Binder edits against a SUF system Fe-S cluster assembly regulator

This site posed a mixed chemical problem. An extended N-terminal segment presented backbone groups and charges needing polar partners, while the neighbouring helices offered largely hydrophobic surface. The target was a SUF system Fe-S cluster assembly regulator from unclassified Gammaproteobacteria, and the starting design was an 86-residue, three-helix minibinder. All structures and binding outcomes here were computed, and none was tested by experiment.

Target sequence: MLRISKLTDYATLIMSHLAADPERLESAAVIADALHLGLPTVSKLLKLLADAGLVTSARGSDGGYRLARSPAQITLSDVIAAIDGDLALTICCEGDKLCSLNMTCTIQDNWKVINHMVQDLLAQFTVKDMTSPLRSKSWLYGK

Starting binder: GPTYEEQLSEADYAAYVAGQDRLERAERRVYQAGPEGEEEAARELREALRANIRALERYIRNNPGVPMMLLRLRLQILRMALRMLQ

Modelled complex:
């Protein structure tokens, strides 16, 4: 099962904040103040997000950070991978479709199916979706 | 004013991290179990899920003013996973 740290939650706050005005450049200090986060934490997260290609920076007195692409093109899977590392070790079912959840499958097979469903879920949510109510994602609410 | 980092319970977060570590160990046992070990591995996986759910619920509940979007999503994911294994 994927690991999600509080740092990834903070990174999602940064991405959601930048998504509100995607063309505006903001300094790490302005972002940190707006989000009630420490500047060292925001600087570290912006570096990780930039290294992953999710934000871009510009130099100069009017410089700062903005999203590298549309909020609709950046998934939660992208953000989690940038902060908590590669999720590939938890994705074991690609090319292995021997089992769906049923009584004849091993616990290992059922766990592989569950992890695949989680990865598909995280690949469907975008940064844009985090700026609006999640009620349009019926599978999250069981209906 | 204080940052979200300054407001958060370190003890409750450490319990959540420990719950994540337990879940990872249970996961490894699932992948290593043979036919004779399968039921024990399945039982420990469900117990590890319950423990991680309880620790995350406590962490979220004890910090109501702190936004925790992904941790709330993880809580729903853990609950879904447990439900599917019962």
């Amino acid at each position: 099962m994927l690991r999600i740290s509080k740092l990834t939650d903070y990174a999602t706050l940064i991405m959601s904040h930048l998504a509100a005005d995607p063309e505006r450049l903001e300094s790490a200090a302005v972002i940190a103040d707006a989000l009630h986060l420490g500047l060292p934490t925001v600087s570290k997260l912006l570096k990780l997000l930039a290294d992953a290609g999710l934000v871009t920076s510009a130099r100069g007195s009017d410089g700062g950070y903005r999203l590298a692409r549309s909020p609709a093109q950046i998934t939660l899977s992208d953000v989690i991978a940038a902060i908590d590392g590669d999720l590939a070790l938890t994705i074991c079912c690609e090319g292995d479709k021997l089992c769906s959840l049923n009584m004849t499958c091993t616990i290992q097979d059922n766990w592989k199916v569950i992890n695949h469903m989680v990865q598909d879920l995280l690949a469907q949510f975008t940064v844009k979706d985090m700026t609006s109510p999640l009620r349009s994602k019926s599978w999250l609410y069981g209906k | 004013g204080p940052t979200y980092e300054e407001q958060l319970s370190e003890a409750d977060y450490a319990a959540y991290v420990a719950g994540q570590d337990r879940l990872e160990r249970a996961e490894r046992r699932v992948y290593q179990a043979g036919p004779e070990g399968e039921e024990e591995a399945a039982r420990e996986l469900r117990e590890a899920l319950r423990a991680n759910i309880r620790a995350l619920e406590r962490y979220i509940r004890n910090n109501p003013g702190v936004p925790m979007m992904l941790l709330r999503l993880r809580l729903q994911i853990l609950r879904m996973a447990l439900r599917m294994l019962q």

Each design was made from the running best, initially the starting binder, and compared with it. Edits always refer to the binder.

The edit p.Gln20Leu left predicted binding about unchanged and was not kept. In the binder's first helix, Gln20 had rested against target Arg3 and hydrogen-bonded to the backbone of target Ile4. Leucine retained the packing but could not make that bond, suggesting the bond was dispensable.

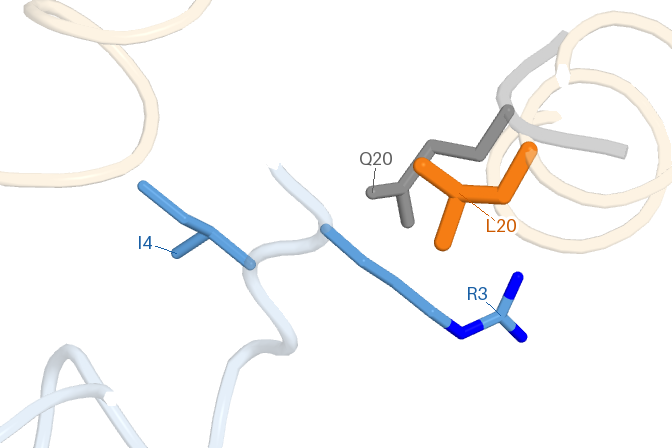
Binder p.Gln20Leu beside target Arg3 and Ile4, with the old side chain gray, the new one orange and target residues blue. Each close-up shows one of several predicted models, with close polar atoms joined by dashes; the text follows the consensus of the predictions, so the two can differ.

Predicted binding for p.Leu8Lys/p.Leu23Trp seemed far weaker than for the running best, and the pair was dropped. Loop residue Leu8 had grazed target Lys6 and Tyr10, whereas lysine found no steady partner. In the first helix, Trp23 met target Met1 as leucine had, and nearby binder Gln20 lost its hydrogen bond. The indole may have been too bulky, but the edits were not separated.

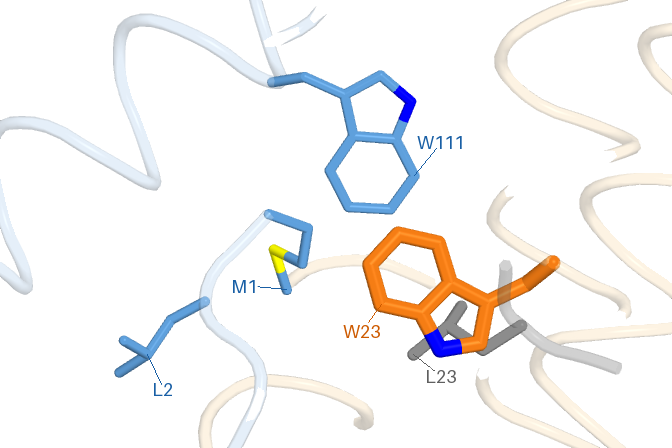
Binder p.Leu23Trp with target Met1, Leu2 and Trp111.

The p.Ala81Leu design was compared with the running best, and its predicted binding was judged worse, so it was discarded. Ala81, in the third helix, had only brushed target Met1, Trp111 and Ile114. Leucine pressed against them all, but binder Glu38, Leu45 and Leu70 lost contacts. The added bulk probably displaced surfaces that already fitted closely.

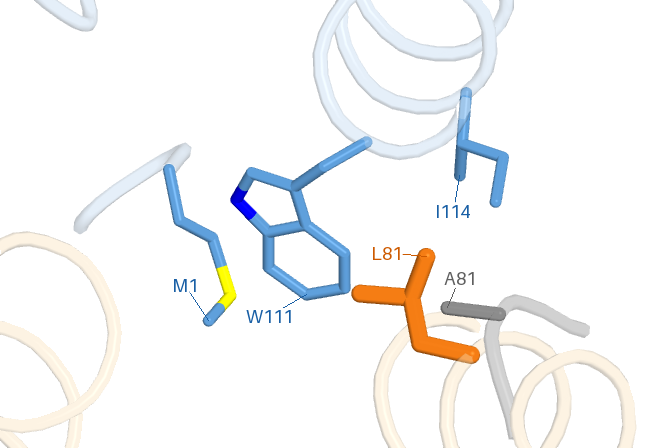
Binder p.Ala81Leu with target Met1, Trp111 and Ile114.

Owing to p.Leu8Ile/p.Leu71Phe, the modelled complex strengthened, and this design became the running best. Ile8 settled against target Tyr10, which leucine had only skimmed. In the third helix, Phe71 kept leucine's packing with target Ile4 and Asp9 and extended it to Ser5 and Lys6, although the backbone hydrogen bond to Asp9 dropped out. Binder Glu10 also gained a salt bridge to target Lys6. A broad ring plausibly suited this extended segment, but neither edit could be credited alone.

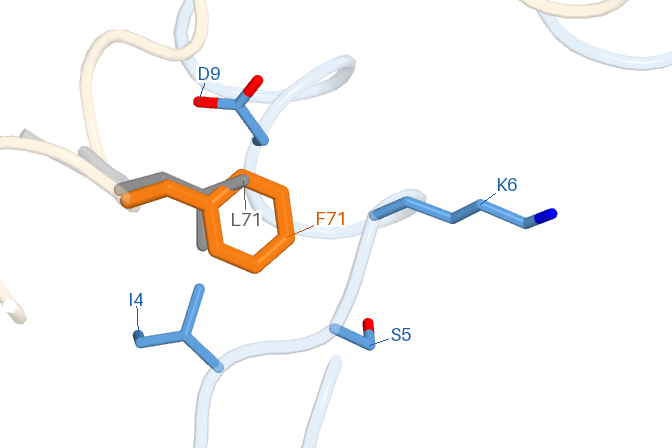
Binder p.Leu71Phe with target Ile4, Ser5, Lys6 and Asp9.

In this binder, p.Met69Leu/p.Ile77Met did not appreciably alter predicted binding and was not kept. Both positions lay in the third helix. Leu69 preserved methionine's backbone hydrogen bond to target Asp9 and its packing with Leu13 and Met130. Met77 stayed on target Val118 while trading Leu121 for Leu122. These hydrophobic patches apparently accepted side chains of similar size.

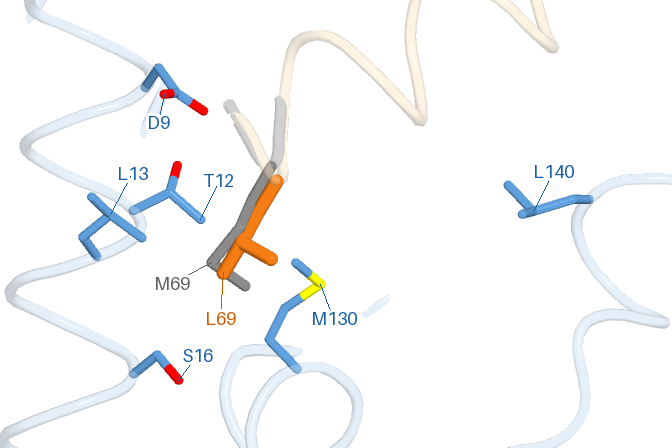
Binder p.Met69Leu with target Asp9, Thr12, Leu13, Ser16, Met130 and Leu140.

Looked at p.Ile8Lys/p.Met68Phe next. The predicted call was little change in binding, so the running best stood. Lys8 gave up isoleucine's contact with target Tyr10, while Phe68, in the loop before the third helix, leaned on target Asp9 more fully than methionine had. Loss and gain may have cancelled. Tolerance of Lys8 here also cast suspicion on Trp23 in the earlier pair, without settling the matter.

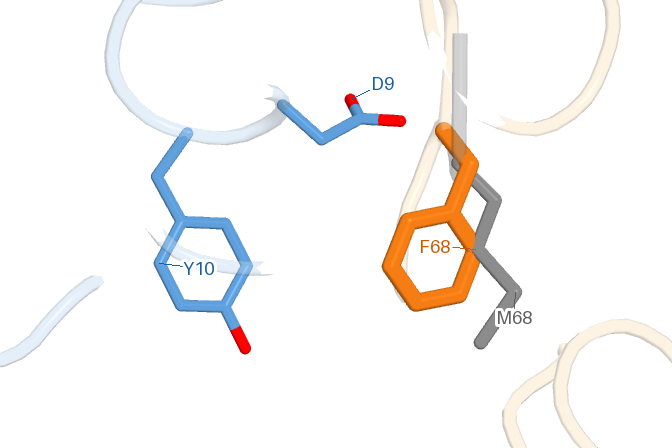
Binder p.Met68Phe with target Asp9 and Tyr10.

The pair p.Leu45Lys/p.Met84Phe greatly weakened predicted binding and was dropped. Leu45, in the second helix, had covered target Ile107 and Trp111, and Met84, in the third, had lain against target Leu101, Ile114 and Met117. The edited binder could not be placed reliably, so its contacts were unknown. Burying a charge or forcing a rigid ring into this hydrophobic patch could each have been responsible.

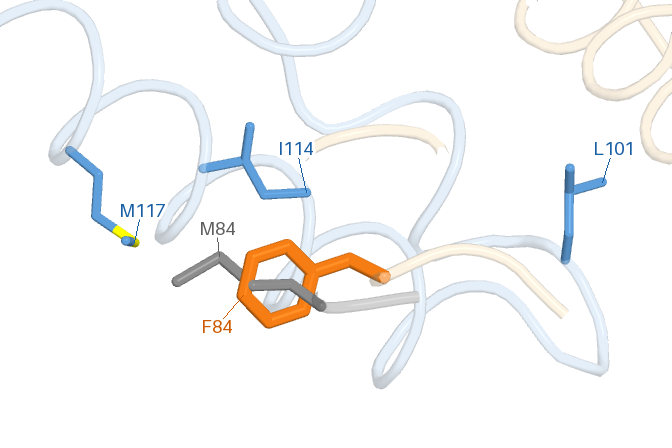
Binder p.Met84Phe with target Leu101, Ile114 and Met117.

Predicted binding for p.Met68Ser/p.Ala81Tyr seemed far below that of the running best, which stayed in place. Ser68 grazed target Asp9 much as methionine had. Tyr81 reached target Thr90 and Trp111, the binder shifted on the target, and binder Glu27 lost its hydrogen bonds to target Trp111 and the Met1 backbone. Crowding at position 81 was the likelier cause, given the leucine result, although a serine effect was not excluded.

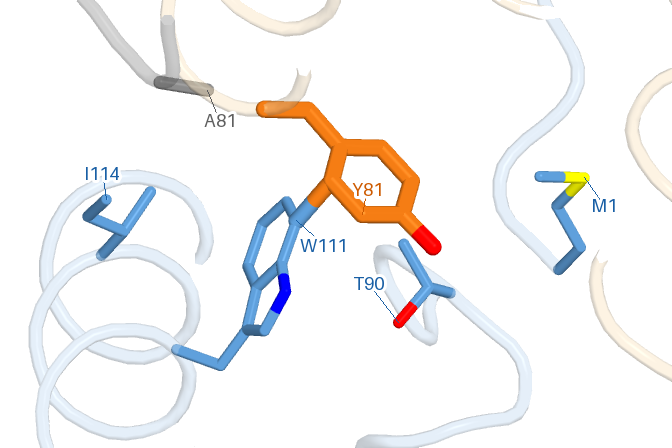
Binder p.Ala81Tyr with target Met1, Thr90, Trp111 and Ile114.

The p.Gly19Ala design was set against the running best, and its predicted binding was judged about equivalent, so it was not retained. Neither residue made steady contact with the target from this first-helix position. Alanine generally favors helices more than glycine does, but no benefit showed here.

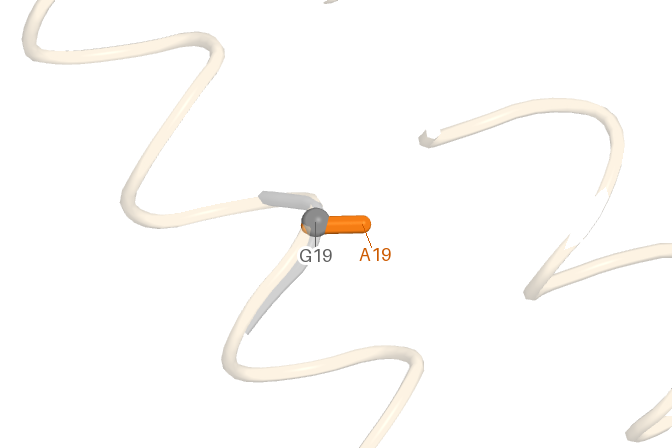
Binder p.Gly19Ala, with no target residue close enough to be drawn.

With p.Glu24Ser/p.Gln76Arg, the modelled complex stayed about as strong as before, and the edits were not kept. In the first helix, Glu24's salt bridge to target Arg3 gave way to a serine hydrogen bond. In the third, Arg76 reached target Tyr141, where glutamine had no steady partner. The new contact may have offset a loss, or a neutral polar partner may have sufficed for Arg3.

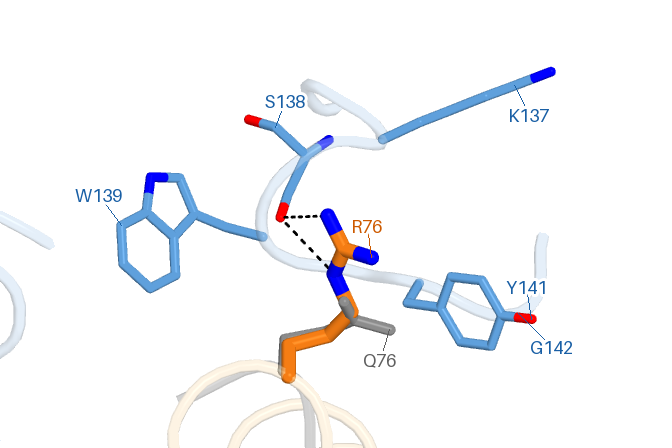
Binder p.Gln76Arg with target Lys137, Ser138, Trp139, Tyr141 and Gly142.

In this binder, p.Tyr4Met/p.Glu38Ser sharply reduced predicted binding and was discarded. Met4, in the N-terminal loop, kept tyrosine's backbone hydrogen bond to target His36 and its packing with Leu13 and Leu37, but exchanged packing on His36 for Tyr10. In the second helix, Ser38 lost Glu38's contacts with target Thr106 and Ile107. Losing either the aromatic ring or glutamate's reach could have mattered.

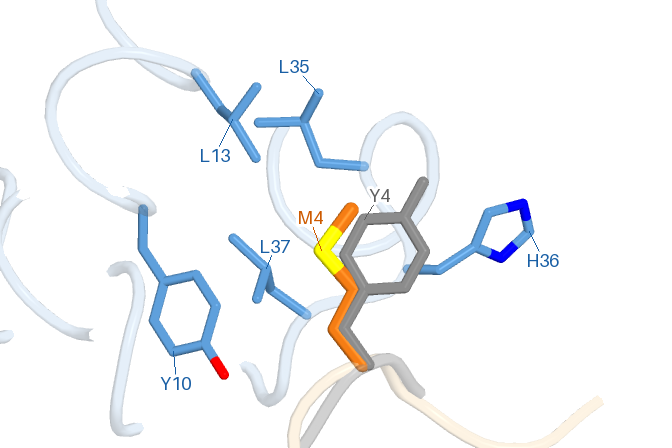
Binder p.Tyr4Met with target Tyr10, Leu13, Leu35, His36 and Leu37.

Looked at p.Thr3Gln/p.Leu85Glu. The predicted call was much weaker binding, and the pair was dropped. Loop residue Gln3 touched target His36 and Leu37 just as threonine had. At the end of the third helix, Glu85 remained against target Trp111 and Ile114 but lost leucine's contact with Ile107, and binder Leu45 and Met84 also shed contacts. A carboxylate on this nonpolar surface was the more plausible cause, though it was not tried alone.

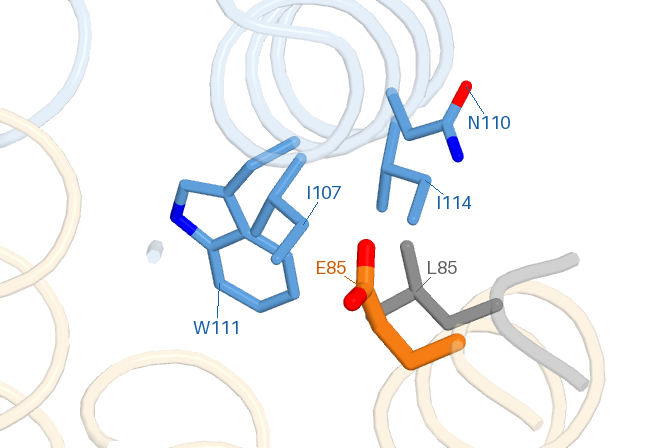
Binder p.Leu85Glu with target Ile107, Asn110, Trp111 and Ile114.

The pair p.Glu5Tyr/p.Tyr59Phe weakened predicted binding and was not kept. Loop residue Glu5 had hydrogen-bonded to target Thr41 and the Gly38 backbone. Tyrosine lost those bonds, kept contact with target Tyr10, and instead touched Lys6 and hydrogen-bonded to Asp9. Phe59, in the second helix, lost only a faint contact with target Lys6. The carboxylate's polar anchorage therefore seemed the larger loss.

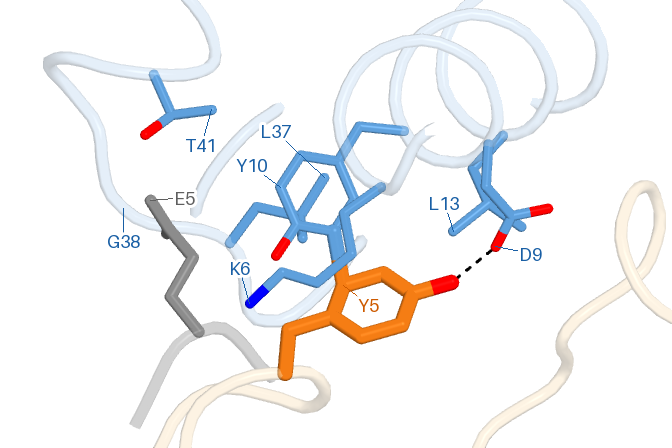
Binder p.Glu5Tyr with target Lys6, Asp9, Tyr10, Leu13, Leu37, Gly38 and Thr41.

Predicted binding for p.Ala81Arg seemed far weaker than for the running best, and the edit was discarded. Arginine lay along target Trp111 and Ile114 and hydrogen-bonded to Asn115. However, binder Glu27 lost its bond to the target Met1 backbone, and binder Leu45 left target Ile107. Aliphatic, aromatic and charged replacements had now all fared worse than alanine, pointing to a shortage of space.

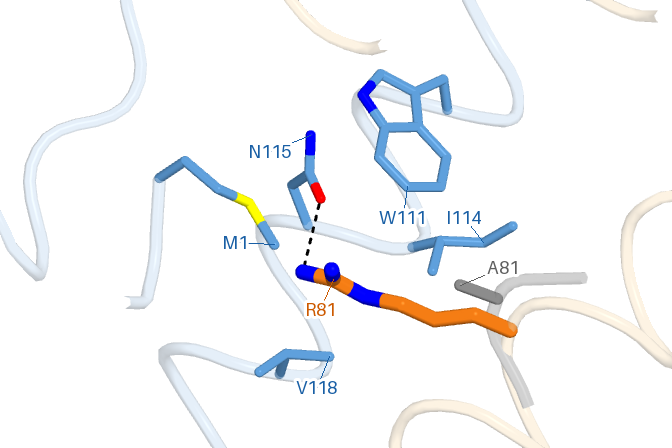
Binder p.Ala81Arg with target Met1, Trp111, Ile114, Asn115 and Val118.

The p.Arg74Tyr design was compared with the running best, and its predicted binding was judged better, so it was carried forward. In the third helix, Arg74 had hydrogen-bonded to the target Leu2 backbone and rested on Ile4. Tyrosine did both and also packed against Leu2. Binder Phe71 regained its backbone bond to target Asp9, while the salt bridge from binder Glu10 to target Lys6 disappeared. A neutral ring with a hydroxyl probably matched these hydrophobic side chains and their exposed backbone better than a cation did.

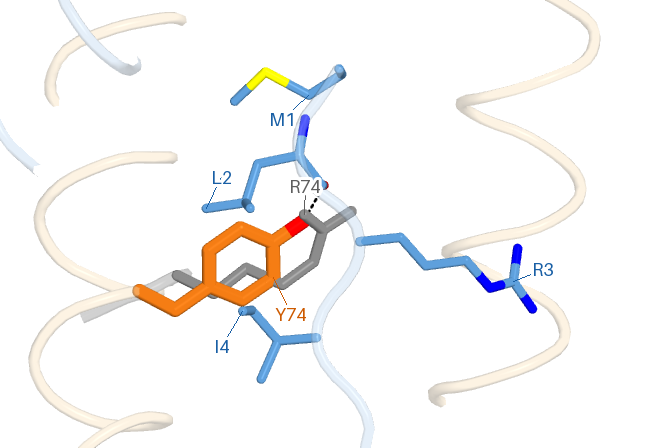
Binder p.Arg74Tyr with target Met1, Leu2, Arg3 and Ile4.

With p.Gln20Asn, the modelled complex held about as well as before, and the edit was not kept. Gln20 by then only rested against target Arg3, and the shorter amide did the same. Together with the leucine result, this suggested an undemanding position.

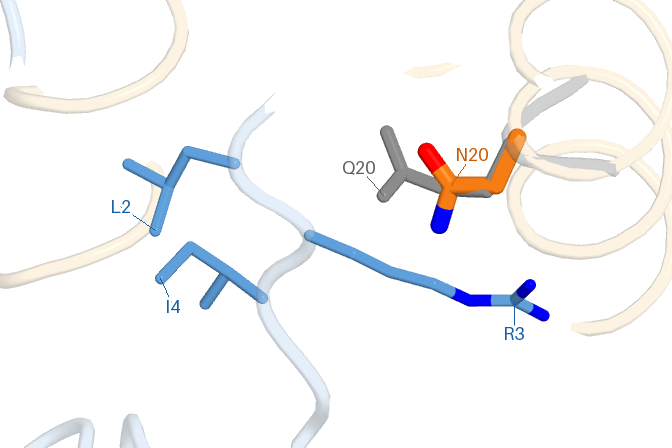
Binder p.Gln20Asn with target Leu2, Arg3 and Ile4.

The best design overall carried p.Leu8Ile/p.Leu71Phe/p.Arg74Tyr. It had a confidently modelled interface and was predicted to bind far better than the starting binder.

Final binder: GPTYEEQISEADYAAYVAGQDRLERAERRVYQAGPEGEEEAARELREALRANIRALERYIRNNPGVPMMLFRLYLQILRMALRMLQ

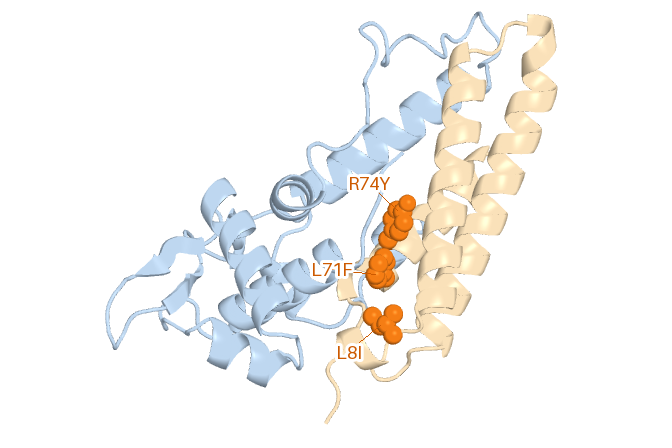
The whole final complex, with the target pale blue, the binder pale orange and side chains that differ from the start as orange spheres.

The predictions favored aromatic cover for the target's N-terminal segment. The clearest case was binder Tyr74, which combined packing with a hydrogen bond to the Leu2 backbone. Binder Phe71, along target Ile4 to Asp9, was favored jointly with Ile8 against target Tyr10. Polar anchors accompanied this packing: binder Glu5 at target Gly38 and Thr41, Glu27 at Met1 and Trp111, Asp21 and Glu24 at Arg3, and the backbone of positions 69 to 71 at Asp9.

On the hydrophobic face around target Ile107, Trp111 and Ile114, the predictions favored binder Leu45, Met84 and Leu85, with a small alanine at 81. Paired edits also argued for retaining binder Tyr4, Leu23 and Glu38, while positions 19, 20, 69 and 77 tolerated modest changes. The changes to avoid, by these predictions, were added bulk at 81 and, less certainly, charge at 45 or 85 and loss of the Glu5 carboxylate.